Side-chain requirements of a nanobody interface with PaRep2b

The site considered here, on the PaRep2b protein of Thermoproteaceae, poses a problem of mixed chemistry. Its strands present nonpolar side chains and backbone groups beside a glycine-rich turn, while a neighbouring helix carries glutamates and a lysine. A binder must cover the nonpolar surface without stripping water from charged groups that it cannot pair. All structures and binding outcomes below are computed predictions, not measurements.

Target sequence: MGGREHVVKVIDGSAEFDVGRGGKILLRIKITAEVDGVRSEYEITFGRYGRINAALGFAYASANAPGGREADAKRFSALVKSLTGEEPRVYRINNSRIMMECGRKHLDGFKRYAELADTIAKWLEETGR

Starting nanobody sequence: QVQLVESGGGLVQAGGSLRLSCAASGRTSSLMIEAWFRRAPGKEREFVAAILVRYGKTYYTDSVKGRFTISRDHAKNTVSLQMNSLRPEDTAVYYCAALDRGSSQGLDGYSWGQGTRVTVSA

Modelled complex:
């Protein structure tokens, strides 16, 4: 089997600022895509973290997605790799959650898309040091 | 530094309305966000509403959506919070807050006003 290749078709995308409960300025990226025949809307939320003001994005796999959380995480990872060239980090948290983490390099990859670029650039500028 | 002065707090019955105001002075040219937070007795400060100074987009915590409206008067550097359909659980000290571009994210990066008390009686 070709193993590492996935069929990824991006349908739509958007990015917007948000403010989290603790006052953190967030960037929410939504991408509607078909991955290996499964159409879904994927959301990743970036914030600034730590003393180095690192840009980190987090997403959670959906239990209600076809194939459950594990399959959803694999499709999300394929989408991110297709769009940015890099896989996200995947964390399994307790028995019930799978979290995917993206960094600045993934965000820079997302910025290449016209629907996302302006808002990502604005977020980086507004939250940068 | 930016200085923030709140006004408009008071006592109101459930279902009523109040309008809070916050005047900003000092270094206001680099403000990114102006916001309202609140703290109920024995609880941590929680985010209520924010407005992006440059872009005018507004954000609200879920429990106040549709009831509270944040607005900004750019000429006067004044941010307001119109609070309608007030509930007893809205009782708190309300703080005006502002974040400069480039400041640390989170509560410790904000400049804070002194707070104004809002009490909503049943």
């Amino acid at each position: 089997m070709g193993g590492r290749e996935h069929v990824v078709k991006v349908i739509d995308g958007s990015a917007e600022f948000d403010v989290g409960r603790g006052g953190k300025i967030l960037l929410r990226i939504k991408i509607t895509a078909e991955v290996d025949g499964v159409r879904s809307e994927y959301e990743i939320t970036f914030g600034r973290y730590g003393r180095i003001n690192a840009a980190l994005g987090f997403a959670y796999a959906s239990a209600n997605a076809p194939g459950g959380r594990e399959a959803d995480a694999k499709r999300f990872s394929a989408l991110v790799k297709s769009l940015t060239g890099e896989e996200p980090r995947v964390y399994r948290i307790n028995n019930s959650r799978i979290m995917m983490e993206c960094g600045r390099k993934h965000l820079d990859g997302f910025k290449r898309y016209a629907e996302l670029a302006d808002t990502i650039a604005k977020w980086l500028e507004e939250t940068g040091r | 530094q930016v200085q923030l002065v709140e006004s408009g707090g008071g006592l109101v019955q459930a279902g009523g309305s109040l309008r809070l105001s916050c005047a900003a002075s000092g270094r206001t040219s680099s403000l990114m966000i102006e916001a309202w937070f609140r703290r109920a007795p024995g609880k941590e400060r929680e985010f209520v509403a924010a407005i992006l100074v440059r872009y005018g987009k507004t954000y609200y915590t879920d429990s106040v959506k549709g009831r509270f409206t944040i607005s900004r008067d750019h000429a006067k550097n004044t941010v307001s919070l119109q609070m309608n359909s007030l509930r007893p659980e809205d009782t708190a000290v309300y703080y005006c807050a502002a974040l400069d571009r480039g400041s640390s994210q989170g509560l410790d990066g904000y400049s804070w006003g002194q707070g104004t008390r809002v009490t909503v009686s049943a």

Numbering is sequential along each chain and follows no antibody scheme. Each mutant is made from, and compared with, the current lead, initially the starting nanobody.

(1) Leu52Tyr alters a CDR2 leucine that rests against target Phe17. The mutant is likely a poorer binder than the current lead and is set aside. No reliable bound arrangement emerges, so it can only be inferred that the larger, more polar ring fits this nonpolar contact badly.

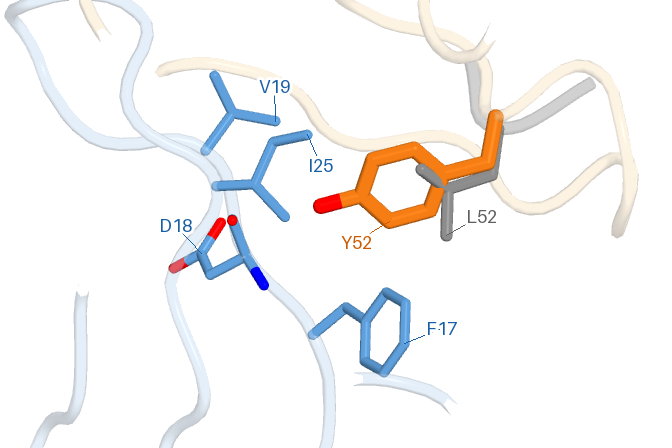
Leu52Tyr, with the old side chain in gray, the new one in orange, and target Phe17, Asp18, Val19 and Ile25 in blue. Only one of the repeated predictions is pictured each time, with dashes for its possible hydrogen bonds; the description keeps to bonds found in a majority of the models.

(2) Gly106Ser adds a side chain where CDR3 grazes target Gly22 and Gly23. With it, the binder is predicted to hold the target less firmly, and glycine stays. The mutant's placement is uncertain, but a close approach to the turn may depend on glycine's small size or backbone freedom.

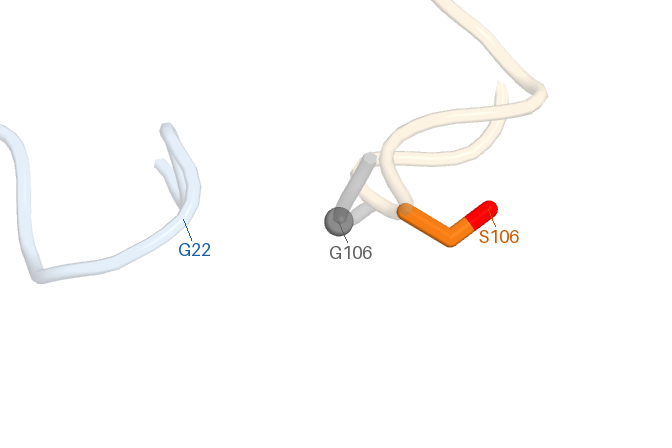
Gly106Ser beside target Gly22.

(3) Tyr59Asn/Tyr110Ala removes two aromatic rings. Binder Tyr59 lies across target Phe17, Asp18 and Val19 and hydrogen-bonds to the Phe17 backbone, while binder Tyr110 covers target Gly23 and bonds to its backbone. Predicted affinity decreases, and neither mutation is kept. The new contacts cannot be assigned. Lost packing surface is a plausible cause, although the two effects are inseparable.

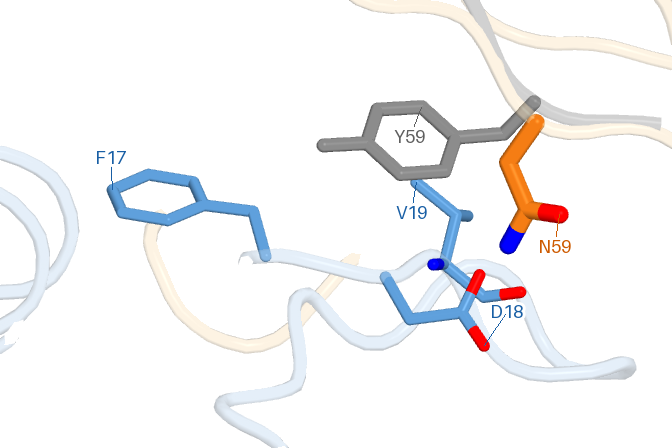
Tyr59Asn laid onto the earlier pose, with target Phe17, Asp18 and Val19.

(4) Gly102Tyr replaces a CDR3 glycine in light contact with target Glu126, Gly128 and Arg129. Its expected effect is to reduce binding, so the current lead stands. The modelled complex is unreliable. There may be too little room for a ring at the end of the target helix, or the loop may need glycine's flexibility.

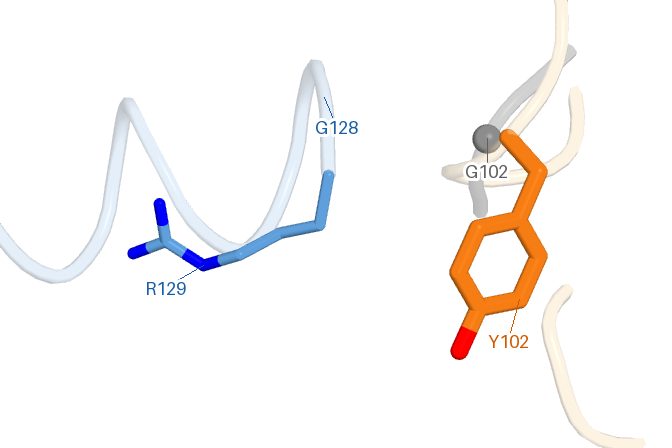
Gly102Tyr near target Gly128 and Arg129.

(5) Met32Asp/Leu99Tyr changes two residues that meet target Ile25, with the CDR1 methionine also reaching target Glu126. The pair is predicted to leave the nanobody less able to bind and is dropped. No dependable geometry is available. Aspartate could repel Glu126, and tyrosine could crowd Ile25.

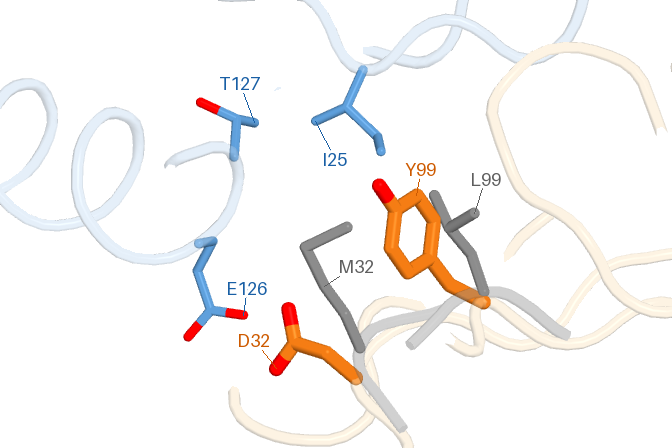
Met32Asp/Leu99Tyr superimposed on the earlier pose, with target Ile25, Glu126 and Thr127.

(6) Tyr59Phe removes the hydroxyl from the CDR2 residue that bonds to the target Phe17 backbone and covers Phe17, Asp18 and Val19. The mutant is likely a better binder and becomes the current lead. Phenylalanine gives up the hydrogen bond, retains the packing and also reaches target Ile25. This suggests that the ring is the useful part, and that the hydroxyl's bond does not repay the cost of removing it from water.

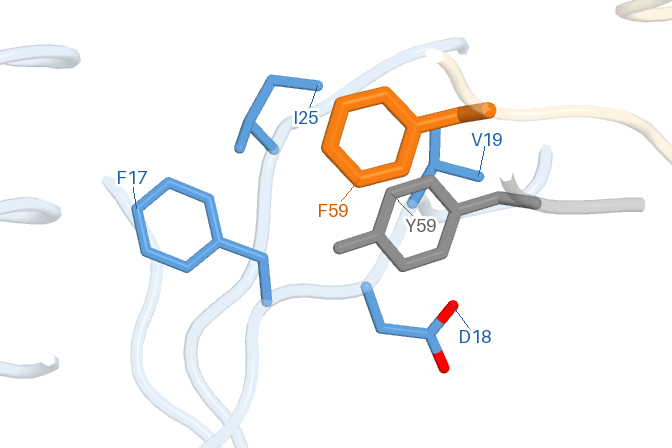
Tyr59Phe against target Phe17, Asp18, Val19 and Ile25.

(7) Leu52Phe/Ser103Arg replaces the leucine on target Phe17 and a CDR3 serine whose backbone bonds to target Asn53. With both mutations, the binder is expected to grip less firmly, and neither is retained. Binder Phe52 touches target Phe17 and Ile25, and framework Phe37 gains contact with target Gly23, but binder Arg103 has no stable partner. The lost Asn53 bond or the extra bulk at position 52 may outweigh the added packing.

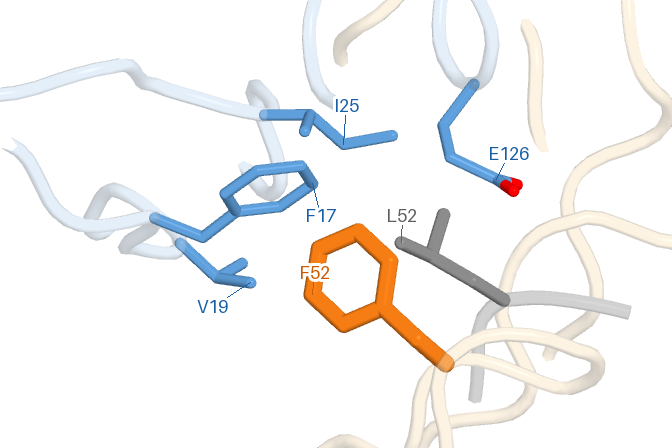
Leu52Phe among target Phe17, Val19, Ile25 and Glu126.

(8) Leu52Glu/Phe59Ile alters both CDR2 residues on target Phe17, the second of which also meets Asp18, Val19 and Ile25. Computed affinity falls sharply, and the current lead is unchanged. The mutant cannot be placed with confidence. A carboxylate against nonpolar surface is probably costly, and isoleucine may substitute poorly for a flat ring, but neither effect is isolated.

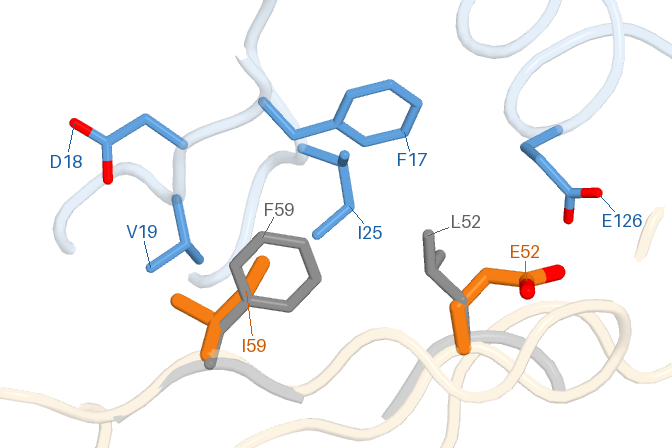
Leu52Glu/Phe59Ile laid onto the earlier pose, with target Phe17, Asp18, Val19, Ile25 and Glu126.

(9) Ile33Leu/Ser104Arg changes a CDR1 residue on target Ile25 and a CDR3 serine that only brushes target Gly50, Arg51, Asn53 and Arg129. The predicted effect is to improve binding, and both mutations enter the current lead. Binder Leu33 still meets Ile25, while Arg104 forms no persistent contact, so the contacts do not explain the gain. A better fit of leucine or longer-range attraction to the target's glutamates is possible.

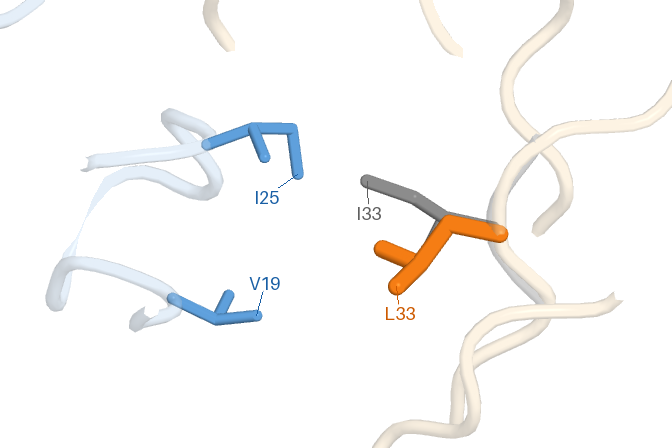
Ile33Leu beside target Val19 and Ile25, with the earlier binder laid onto the new pose.

(10) Met32His/Gln105Lys replaces the methionine on target Ile25 and Glu126, together with a CDR3 glutamine that contacts target Lys24, Ile25 and Arg48 and bonds to the Ile25 backbone. The nanobody is predicted to be far less able to bind, and the pair is discarded. No trustworthy complex results. Lysine might lose the bond and be repelled by its basic neighbours, while histidine might be too rigid for the space.

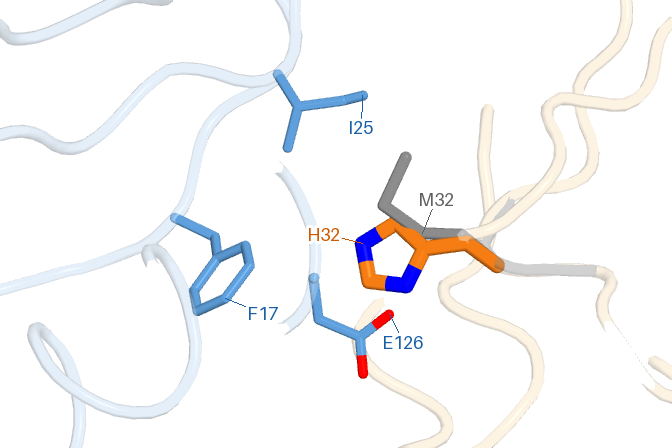
Met32His superimposed on the earlier pose, with target Phe17, Ile25 and Glu126.

(11) Leu99Phe/Leu107Phe enlarges two CDR3 leucines, which lie against target Ile25 and Gly22 respectively. The mutant is likely a much poorer binder than the current lead and is not carried forward. Its binding geometry is unresolved. One or both rings may be too bulky for the loop to settle around the target's turn.

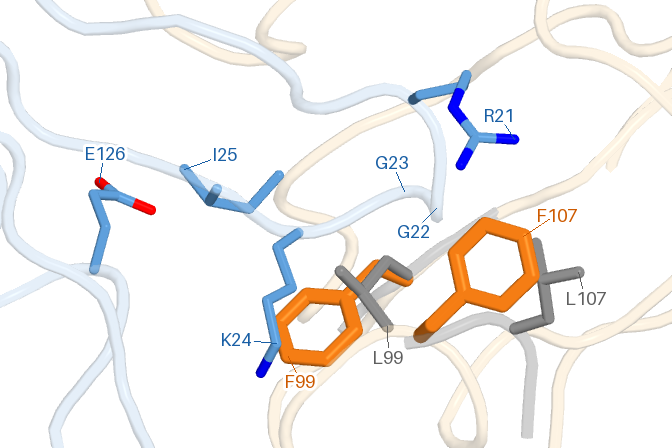
Leu99Phe/Leu107Phe laid onto the earlier pose, with target Arg21 through Ile25 and Glu126.

(12) Tyr55Trp/Arg101Ser alters residues facing the target helix. Binder Tyr55 contacts target Lys122 and Glu126 and hydrogen-bonds to the latter, which binder Arg101 also touches. The modelled hold on the target weakens, and the current lead remains. The binder shifts, with its Trp55 against target Phe17 and Lys122 and its Ser101 lacking a steady partner. New hydrogen bonds involving backbone groups form, but binder Arg54 loses its salt bridge to target Glu125, and binder Met32 and Leu99 lose packing on Glu126 and Ile25 respectively. Either mutation could drive this apparently unfavourable exchange.

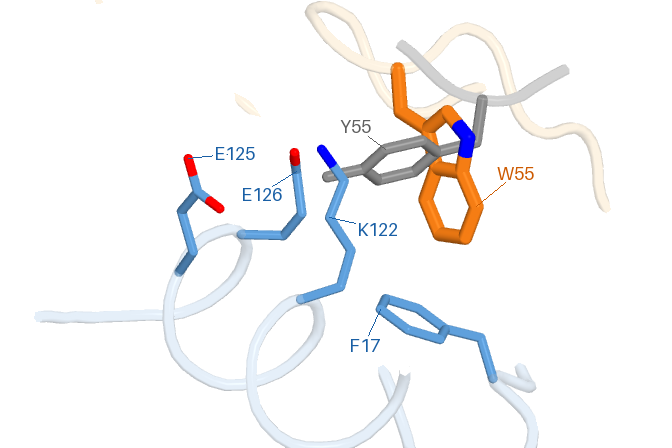
Tyr55Trp with target Phe17, Lys122, Glu125 and Glu126.

(13) Leu99Gln puts a polar side chain of similar size in place of the CDR3 leucine on target Ile25. Predicted affinity holds at about the same level, and the current lead keeps its leucine. Glutamine only skims target Gly23 and Ile25, which suggests that close nonpolar packing from this position contributes little.

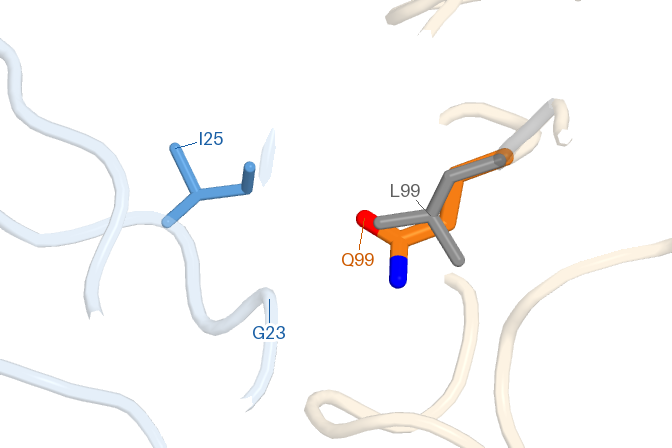
Leu99Gln near target Gly23 and Ile25.

(14) Met32Ala shortens the CDR1 side chain that lies against target Ile25 and Glu126. Its computed effect is to improve binding greatly, and the mutant becomes the current lead. Alanine scarcely reaches either residue. Elsewhere, binder Lys57 gains a salt bridge to target Glu16, and binder Arg101 and Gln105 gain contact with target Glu125 and Thr127 respectively. The binder's Tyr55 hydrogen bond to Glu126 and its Gln105 packing on Ile25 are lost. Methionine may crowd the interface, so that trimming it lets the surrounding loops seat better.

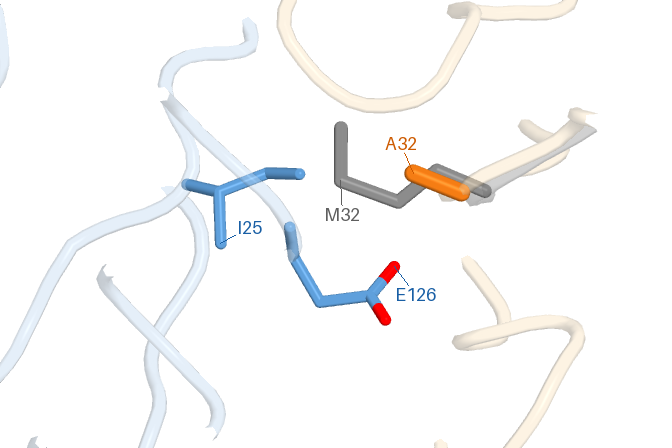
Met32Ala beside target Ile25 and Glu126.

(15) Phe59Ser removes the ring covering target Phe17, Asp18 and Val19. The mutation is expected to leave the nanobody less able to bind and is not adopted. Serine touches Val19 and bonds to its backbone, while binder Leu52 also reaches Val19 and framework Phe47 exchanges that contact for target Gly22 and Gly23. The binder loses its salt bridge to Glu16 and its contact with Thr127. A backbone hydrogen bond again appears to be worth less here than broad nonpolar coverage.

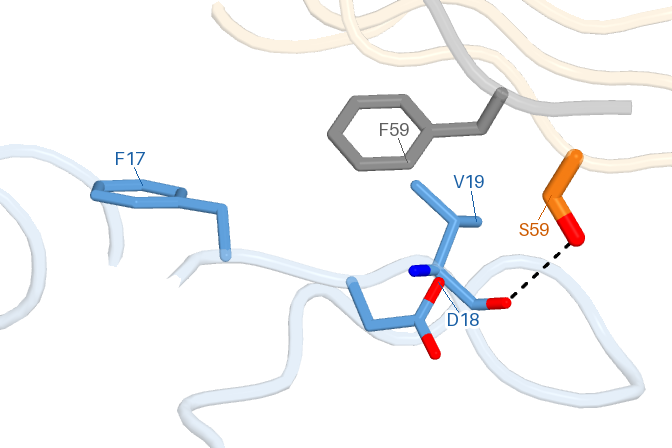
Phe59Ser against target Phe17, Asp18 and Val19.

The highest-ranked design is mutant 14, which carries Met32Ala/Ile33Leu/Tyr59Phe/Ser104Arg. It is predicted to bind far better than the starting nanobody, and its interface is modelled with confidence.

Final sequence: QVQLVESGGGLVQAGGSLRLSCAASGRTSSLALEAWFRRAPGKEREFVAAILVRYGKTFYTDSVKGRFTISRDHAKNTVSLQMNSLRPEDTAVYYCAALDRGSRQGLDGYSWGQGTRVTVSA

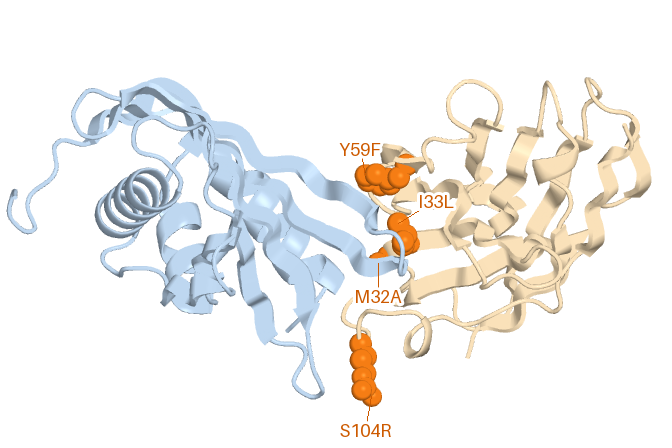
The whole final complex, with the target in pale blue, the binder in pale orange and the side chains that differ from the start as orange spheres.

The predictions favour a binder that covers the target strands with closely fitted nonpolar side chains. Binder Phe59 spans target Phe17 to Val19, Leu52 meets Phe17, Leu33 meets Val19 and Ile25, and framework Phe47 meets Val19 and Arg21. Polar partners surround this patch: binder Gln105 and Tyr110 bond to the target backbone at Ile25 and Gly23, binder Arg54 and Arg101 pair with the helix glutamates, Tyr55 lies against that helix, and Lys57 pairs with target Glu16. These polar roles rest mainly on modelled contacts, since none of the residues is mutated alone.

The clearest predicted preferences are for a small side chain at binder position 32, phenylalanine at 59, leucine over tyrosine at 52, and glycine at 102 and 106, while position 99 accepts leucine or glutamine. The double mutants argue more tentatively against aromatic bulk at 99 and 107, acidic residues at 32 and 52, and a positive charge at 105, beside target Lys24 and Arg48.